Mutations in a minibinder against a Vibrio AraC family transcriptional regulator

The binder covered a surface of helices, strands and loops on an AraC family transcriptional regulator from an unclassified Vibrio, where aromatic side chains were flanked by acidic ones. All structures and binding effects described here were computed, and none was measured.

Target sequence: MKTQTLEPFKIAYIRLTGPYGEGIPQAMEKIGEWAKSHDIPDANRVHIFHDDPDVTPAEACRADIGMMVPEDVETPHDIALQEIPAGEYATLRKIVTEFSQYGEMWQNLMEQIEASDSHMGDGPCFELYHTCDEQATDVSVYISLCNDQSSQKQQA

Starting binder, 87 residues: MEEIVIEVERDGERLRFRVYVDLEGGRPFYVVPDSPRGRRSLRLLRRAVIMAFASPGAQRLLRKEARSPEEARRLMRRYAEALLRRR

Folding the sequences together gives this model.
Amino acid sequence: MKTQTLEPFKIAYIRLTGPYGEGIPQAMEKIGEWAKSHDIPDANRVHIFHDDPDVTPAEACRADIGMMVPEDVETPHDIALQEIPAGEYATLRKIVTEFSQYGEMWQNLMEQIEASDSHMGDGPCFELYHTCDEQATDVSVYISLCNDQSSQKQQA
Amino acid sequence: MEEIVIEVERDGERLRFRVYVDLEGGRPFYVVPDSPRGRRSLRLLRRAVIMAFASPGAQRLLRKEARSPEEARRLMRRYAEALLRRR
């Protein structure tokens, strides 16, 4: 299992509530237009999935659709700021060319954590997009880790 | 709108999804689990499948490959087969 210690970083984002995927293109466009008008270069997109869709009803799932930003950026009232917390993360990075690879990345990473002595932490699960073109996407998936032995991870 | 069923069998248990295809919509591939929750490993697979459909890169690839309901059915069959081959 590959792990990475991350330093904290800031994202500007729009929160969507509803079935995962719904509204994402519109949210990405709004973030991109805002970033371009404010000369924020090299914007890596960051998408956080807060809820487990297997237990949370689709209409209640929360996704944050965002991009990395400088520490001192200001946003309009309809674009929020949050910090991705410092800490240990399990991670996988691939250049993806086929749909099935997205499912494989998430599944492989979750299974690697399950087979390890580590546990999913209270921090975020997110995708980081390094590059994206018509044929291939260079993407990392991240899952927060902790050594906390709390009962939260035992929920069905 | 087209409805496609994906079945995946793992460790003797069956995992089933309904995939709704609306080629004109902003989210053309929508997936809902259609089987009971099973063991923890099956729950991880269910979550991974749903999140894969949510990924913007995945939606773009799906739209590029599935321009008709017939193409969508073939693509979903290939996806189910890929999941079965993973070990």
């Amino acid at each position: 299992m590959k792990t990475q210690t991350l330093e904290p970083f800031k994202i500007a984002y729009i929160r969507l509530t509803g079935p995962y995927g719904e509204g994402i293109p519109q949210a990405m466009e709004k973030i991109g237009e805002w970033a371009k008008s404010h000369d924020i270069p090299d914007a890596n997109r960051v998408h956080i999935f807060h809820d487990d869709p297997d237990v949370t009803p689709a209409e209640a799932c929360r996704a944050d659709i965002g991009m990395m930003v400088p520490e001192d950026v200001e946003t309009p009232h309809d674009i929020a700021l949050q910090e991705i917390p410092a800490g240990e993360y399990a991670t996988l990075r691939k250049i993806v060319t086929e749909f099935s690879q997205y499912g494989e990345m998430w599944q492989n990473l979750m299974e690697q954590i399950e087979a390890s002595d580590s546990h999913m932490g209270d921090g975020p699960c997110f995708e980081l997009y390094h590059t994206c073109d018509e044929q291939a996407t260079d993407v990392s998936v991240y899952i927060s880790l902790c050594n906390d032995q709390s009962s939260q991870k035992q929920q069905a | 709108m087209e409805e496609i069923v994906i079945e995946v069998e793992r460790d003797g248990e069956r995992l089933r999804f309904r995939v709704y295809v609306d080629l004109e919509g902003g989210r053309p591939f929508y997936v809902v689990p259609d089987s009971p929750r099973g063991r923890r490993s099956l729950r991880l697979l269910r979550r991974a499948v749903i999140m894969a459909f949510a990924s913007p890169g995945a939606q773009r690839l799906l739209r590029k490959e599935a321009r008709s309901p017939e193409e969508a059915r073939r693509l979903m069959r290939r996806y189910a087969e890929a999941l079965l081959r993973r070990r």

At the start, the binder's first helix lay against target Phe49, Trp106 and Gln107, with its arginines reaching Asp52, Asp54 and Glu114. Its second and third helices met target Phe99, and its third strand approached the loop containing target Tyr20. Each step mutated the template, meaning the best design up to that point.

Step 1. Leu42 to Tyr in helix 1 and Leu83 to Val in helix 3 were predicted to destabilize the complex. Neither residue at position 42 held a steady target contact. Leu83 had grazed target Gln107, whereas the shorter valine rested on Gly103. Small gains and losses elsewhere gave no clear explanation, and the starting design remained the template.

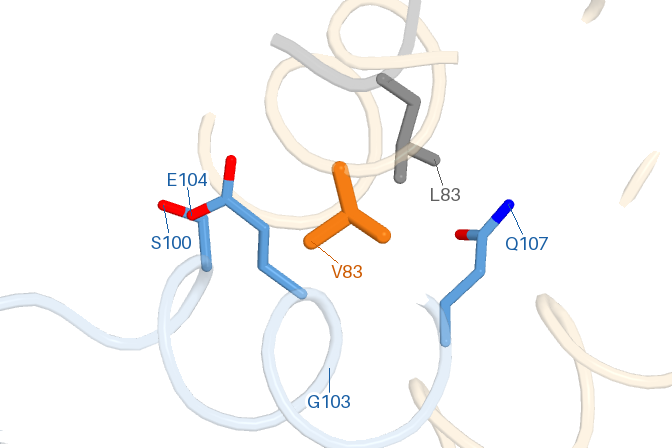
Leu83 to Val near target Gly103, Glu104 and Gln107, with the old side chain gray, the new one orange and target residues blue. Each close-up shows one of several predicted models, with close polar atoms joined by dashes; the discussion ignores those that don't recur across predictions.

Step 2. With Leu44 to Arg and Ala52 to Gly, both in helix 1, computed binding went up sharply. Leu44 had placed a hydrocarbon against target Glu114; arginine formed a salt bridge there and packed against Met110, suiting both the acid and its nonpolar neighbor. Gly52 only skimmed target Tyr102, Gly103 and Trp106, but losing the methyl may have let the helix settle closer. Binder Ile50 also reached target Tyr20, and binder Leu75 reached Phe99. Neither mutation was tested alone, and both entered the template.

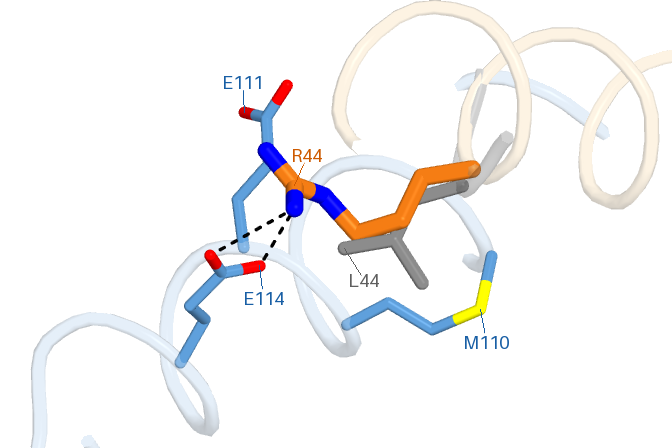
Leu44 to Arg beside target Met110, Glu111 and Glu114.

Step 3. Computed binding went down with Pro28 to Asn in strand 3, Gly38 to Val in a loop and Ala80 to Leu in helix 3. Asn28 rested on target Pro25 as the proline had, and the other positions made no lasting target contact. The contacts did not explain the loss, which may have arisen within the binder's fold.

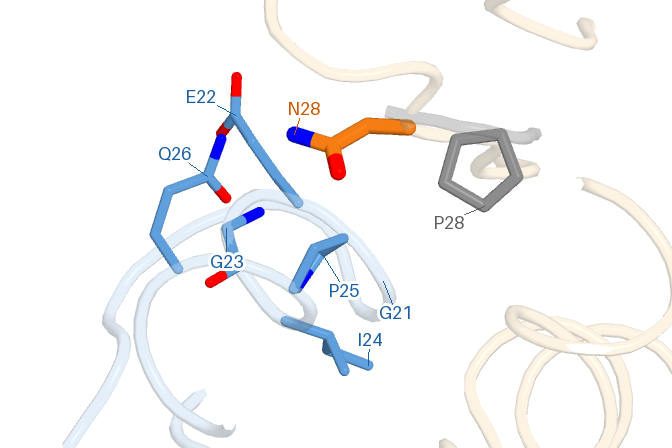
Pro28 to Asn beside the target stretch from Gly21 to Gln26.

Step 4. The loop mutations Gly25 to Asn and Arg37 to Lys, with Met51 to Val in helix 1, were predicted to destabilize the complex greatly. Asn25 lost a faint contact with target Gln26, while Lys37 stayed on Asp54 and hydrogen-bonded to its backbone. Val51 kept methionine's target partners, Phe49 and Trp106, and added Tyr20. A short, branched side chain may have filled this aromatic site less well, though its effect was not isolated.

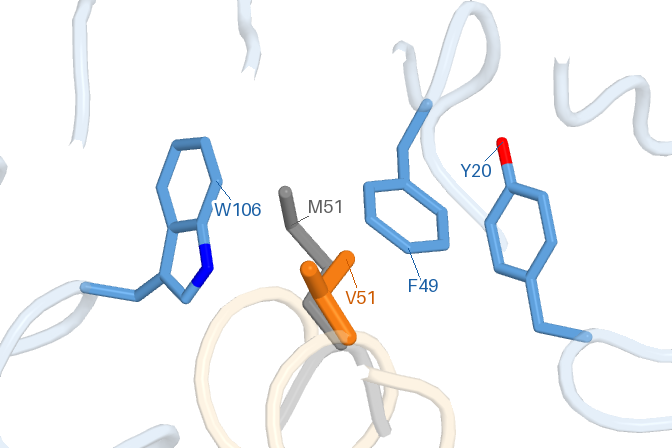
Met51 to Val among target Tyr20, Phe49 and Trp106.

Step 5. Gly52 to Ala in helix 1, with Pro56 to Leu and Arg60 to Leu in helix 2, sent computed binding far down. No reliable bound arrangement emerged. Pro56 had fitted against target Ile24, Met28 and His47, while Arg60 had only brushed the region around Glu134. Since the starting design had accommodated Ala52, a plausible cause was leucine crowding the proline's site or disturbing the start of the helix.

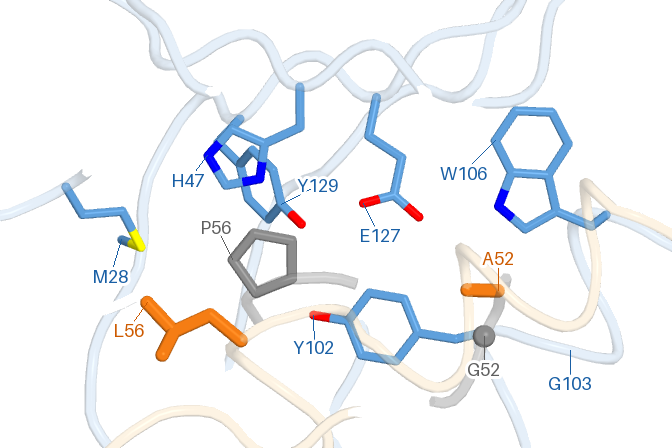
Pro56 to Leu and Gly52 to Ala, with target Met28, His47, Tyr102 and Trp106.

Step 6. A large predicted destabilization followed Gly26 to Phe and Arg86 to Pro, both in loops, and Pro56 to Gly in helix 2. Phe26 found no steady partner. Gly56 made backbone hydrogen bonds to target Glu127 and Tyr129 but gave up the proline's nonpolar packing. Pro86 lost the arginine's salt bridge to target Glu104 and hydrogen bond to Gln107. The new backbone bonds apparently could not offset these losses.

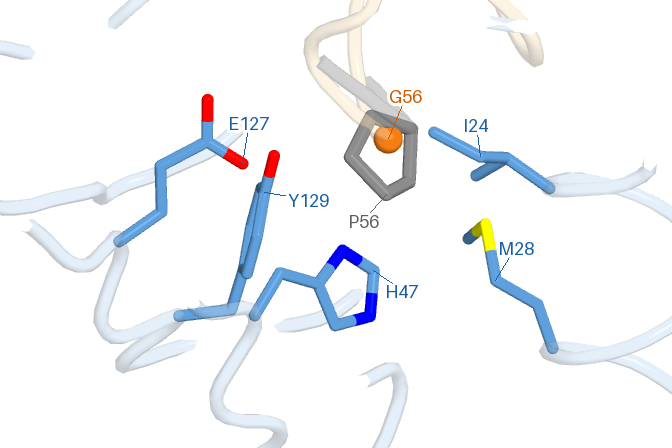
Pro56 to Gly with target Ile24, Met28, His47, Glu127 and Tyr129.

Step 7. When the loop residues Arg37 and Ser55 were each changed to His, computed binding went down steeply. The binder could not be placed with confidence. Arg37 had lain against target Asp54, and Ser55 had sat on Tyr102 while hydrogen-bonding to Glu127. A hydroxyl suits a tight polar site among aromatic rings, where an imidazole may have been too large.

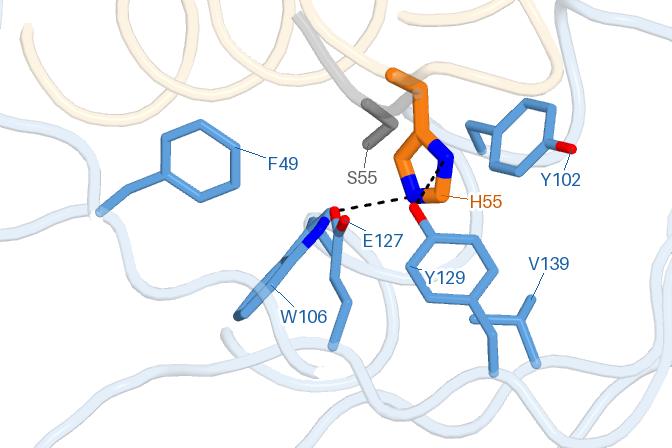
Ser55 to His near target Tyr102, Trp106, Glu127 and Tyr129.

Step 8. Ala54 to Ile in helix 1 and Leu62 to Met in helix 2 were predicted to destabilize the complex strongly. Ile54 retained contact with target Tyr20 and Phe49 and added Gly21, while Met62 stayed on Phe99. No partner was lost, so the contacts left the result unexplained, although isoleucine may have strained a site sized for a methyl.

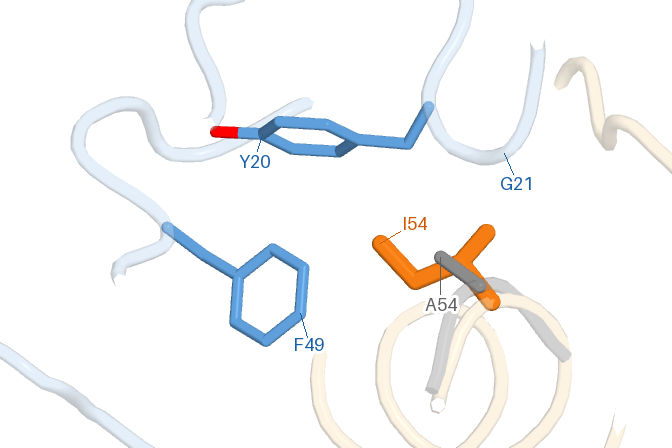
Ala54 to Ile against target Tyr20, Gly21 and Phe49.

Step 9. Computed binding went far down with Arg47 to Tyr in helix 1 and Ala58 to Ile in helix 2. The bound position became uncertain. Arg47 had formed a salt bridge with target Asp52 while lying along Pro53 and Met110, and tyrosine could not supply that charge. Ala58 had nestled against target Phe99 and Tyr102, where isoleucine possibly lacked room.

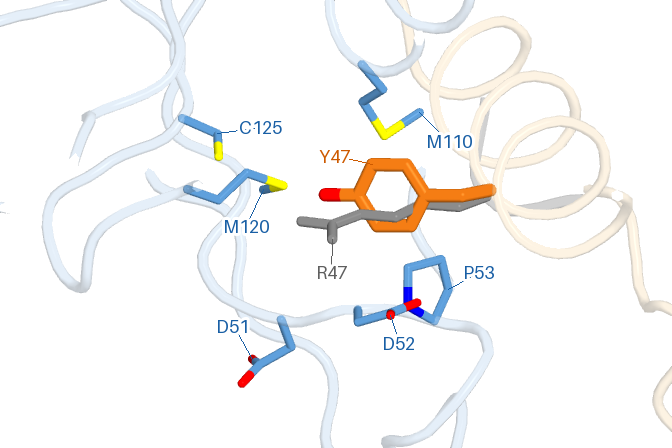
Arg47 to Tyr, laid onto the template's pose, near target Asp52, Pro53 and Met110.

Step 10. Combining Gly52 to Ala, Pro56 to Gly and Arg86 to Pro was predicted to destabilize the complex severely. As in step 6, Gly56 traded packing for backbone hydrogen bonds to target Glu127 and Tyr129, and Pro86 left Glu104 and Gln107. Ala52 made only glancing contacts, and binder Leu61, Leu75 and Met76 came away from target Phe99. The repeat cast suspicion on the shared mutations at 56 and 86 without separating them.

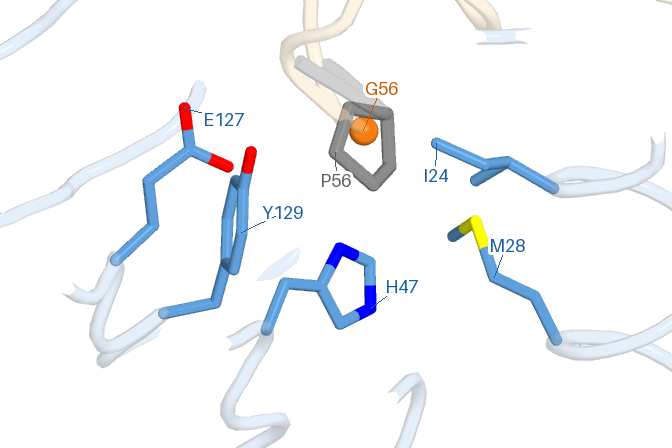
Pro56 to Gly near target Ile24, Met28, His47, Glu127 and Tyr129.

Step 11. Arg40 to Met and Arg43 to Gln, both in helix 1, left computed binding about level. Arg40's salt bridge to target Glu114 and Arg43's contact with target Asp54 disappeared. These interactions seemed dispensable, perhaps because other binder arginines already served the same acids. The template was kept.

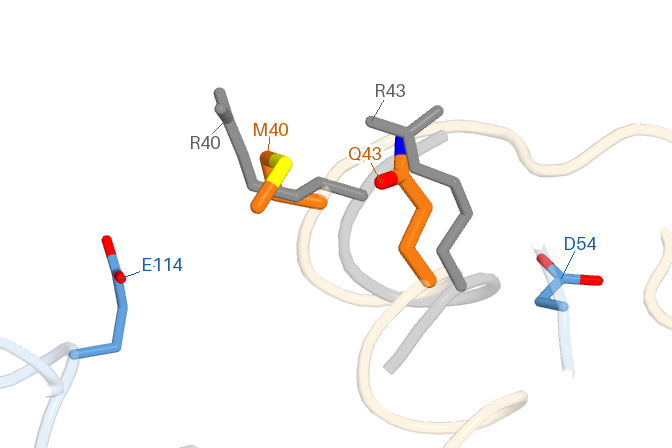
Arg43 to Gln and Arg40 to Met, with target Asp54 and Glu114.

Step 12. Arg37 to Glu in a loop, Ala54 to Met in helix 1 and Arg63 to Asn in helix 2 drove computed binding down markedly. No dependable complex was modelled. Glu37 put a negative charge where arginine had touched target Asp54, and Met54 added bulk where alanine had met Tyr20 and Phe49. Repulsion or crowding seemed likelier causes than replacing Arg63, which had no steady partner.

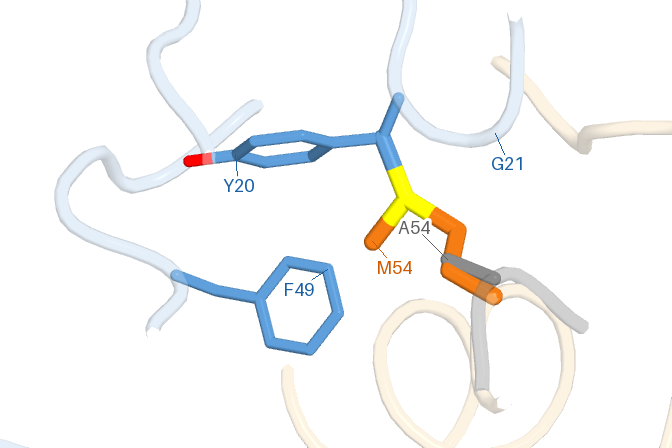
Ala54 to Met beside target Tyr20, Gly21 and Phe49.

Step 13. Ala58 to Arg, Gln59 to Asp and Leu61 to Glu, all in helix 2, were predicted to destabilize the complex greatly. The model gave no trustworthy placement. Ala58 had packed against target Phe99 and Tyr102, Leu61 had covered Glu98 and Phe99, and Gln59 had only grazed the region around Ile24. Charges probably suited the aromatic patch poorly, and Glu61 may also have been repelled by target Glu98.

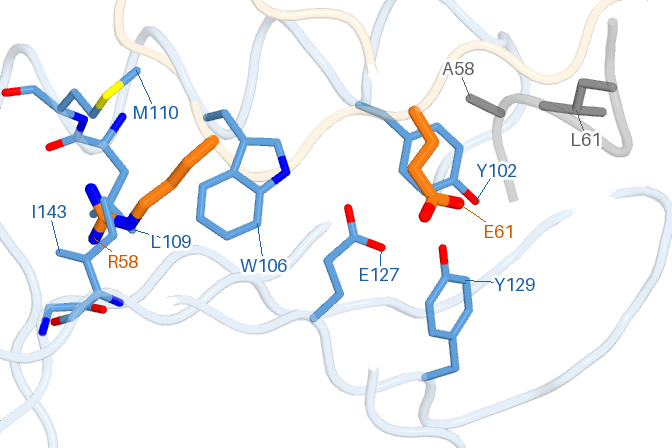
Ala58 to Arg and Leu61 to Glu, laid onto the template's pose, with target Tyr102, Trp106, Glu127 and Tyr129.

Step 14. With Ala48 to Ile in helix 1, and Leu62 to Phe and Arg63 to Glu in helix 2, computed binding went down sharply. The docking arrangement was unresolved. Ala48 had lain against target Trp106 and Gln107, and Leu62 against Phe99, so larger side chains may have held the helices off the surface. Arg63 had no regular contact to lose.

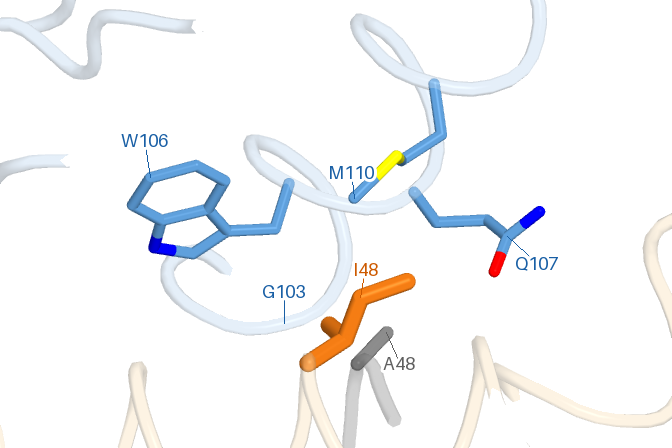
Ala48 to Ile near target Gly103, Trp106, Gln107 and Met110.

Step 15. The loop mutations Arg37 to Tyr and Arg86 to Phe, with Ile50 to Met in helix 1, were predicted to destabilize the complex heavily. Tyr37 scarcely reached target Asp54, and Met50 kept Pro53 but lost Tyr20. Phe86 still lay on target Glu104, without the salt bridge or the hydrogen bond to Gln107. Aromatic rings appeared to be poor substitutes for arginine beside these acids.

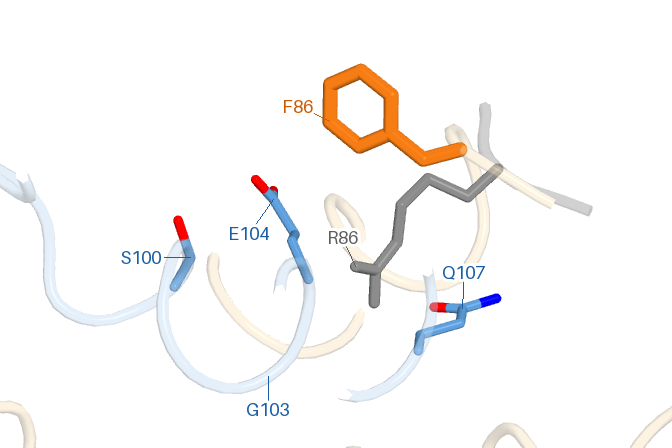
Arg86 to Phe beside target Ser100, Gly103, Glu104 and Gln107.

Step 16. Pro28 to Asn and Val31 to Met in strand 3, with Arg39 to Ser in a loop, were predicted to stabilize the complex. Asn28 kept contact with target Pro25, added Glu22 and hydrogen-bonded to the backbone of Gly21 and Gly23, which proline cannot do as a donor. Met31 brushed target Tyr20, and position 39 remained without a steady partner. Binder Val32 reached target Pro19, and binder Arg43 formed a salt bridge with Asp54. Asn28 had lacked these hydrogen bonds in step 3, so any benefit seemed to depend on context. All three mutations entered the template.

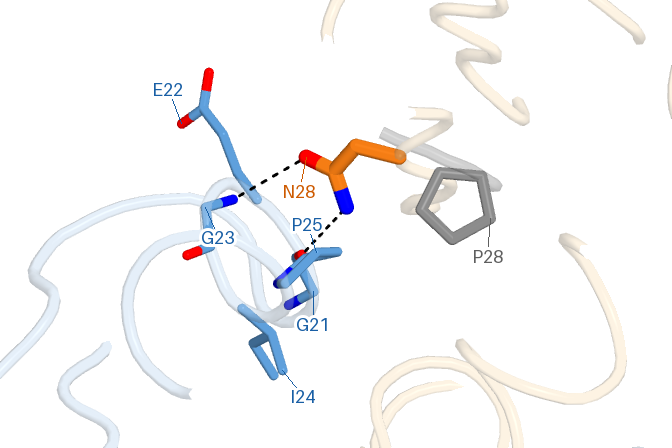
Pro28 to Asn along the target stretch from Gly21 to Pro25.

Step 17. Computed binding went down steeply after Tyr30 to Lys in strand 3 and Gly57 to Tyr in helix 2. Lys30 gained a salt bridge to target Glu22 but left Gly21. Tyr57 reached target Thr97, Glu98, Phe99 and Tyr102, at the cost of glycine's backbone hydrogen bond to Tyr129. Binder Asn28 also lost much of its hold on the target loop, suggesting that the new contacts came with a poorer overall fit.

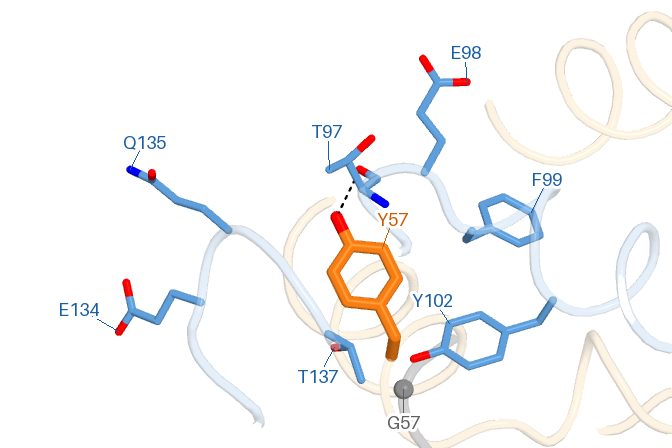
Gly57 to Tyr near target Thr97, Glu98, Phe99 and Tyr102.

Step 18. Arg40 to Gln and Ala54 to Ile, both in helix 1, were predicted to destabilize the complex greatly. Gln40 lost the salt bridge to target Glu114, a loss tolerated in step 11, which made Ile54 the likelier cause. It still touched target Tyr20 and Phe49, but binder Asn28 lost its hydrogen bonds and Arg44 left target Met110. The added bulk may have shifted the binder.

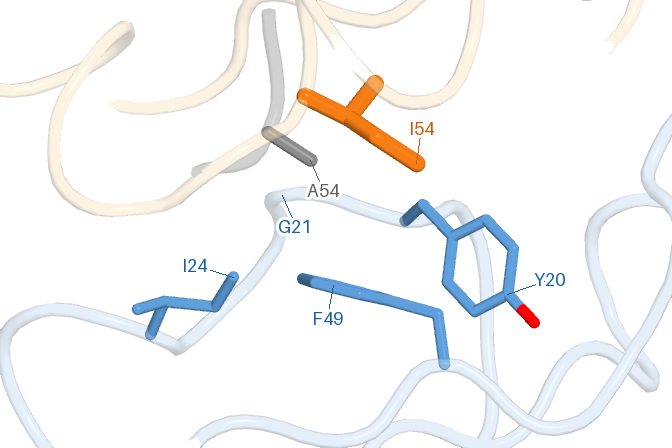
Ala54 to Ile among target Tyr20, Gly21, Ile24 and Phe49.

The best design was that of step 16, carrying Pro28 to Asn, Val31 to Met, Arg39 to Ser, Leu44 to Arg and Ala52 to Gly. Its interface was modelled with confidence, and its computed binding was far above that of the start.

Final binder: MEEIVIEVERDGERLRFRVYVDLEGGRNFYMVPDSPRGSRSLRRLRRAVIMGFASPGAQRLLRKEARSPEEARRLMRRYAEALLRRR

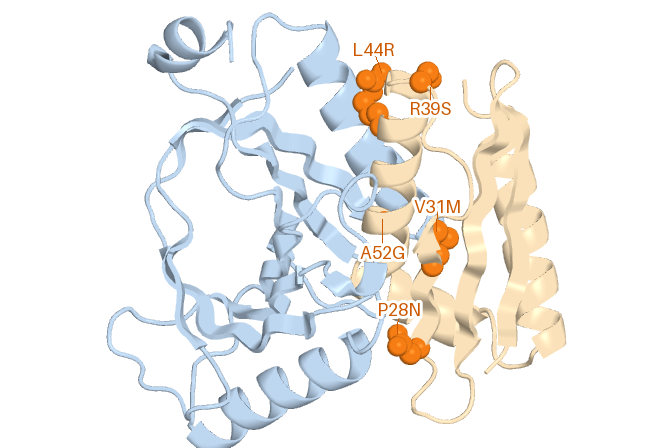
The final complex, with the target pale blue, the binder pale orange and side chains that differ from the start as orange spheres.

The predictions favored a compact center on the binder, although mutations always came in groups and single-position preferences were inferred. Small residues suited the target's aromatic surface: Ala48 and Gly52 by Trp106, Ala54 by Tyr20 and Phe49, and Ala58 by Phe99 and Tyr102. Binder Ser55 and Gly57 supplied hydrogen bonds to target Glu127 and Tyr129, while Pro56 packed against Ile24, Met28 and His47. Nonpolar binder side chains covered the rest, with Met51 on target Phe49 and Trp106, and Leu61 and Leu62 on Phe99.

Around this center, the predictions favored binder arginines at 44, 47 and 86, near target Glu114, Asp52 and Glu104 respectively, and possibly at 37, near Asp54. Those at 40 and 43 appeared optional. Binder Tyr30 and, in the right context, Asn28 suited the target loop around Gly21. The changes to avoid were added bulk at the small central positions, replacement of Pro56, charge against the aromatic patch and acids facing the target's acids.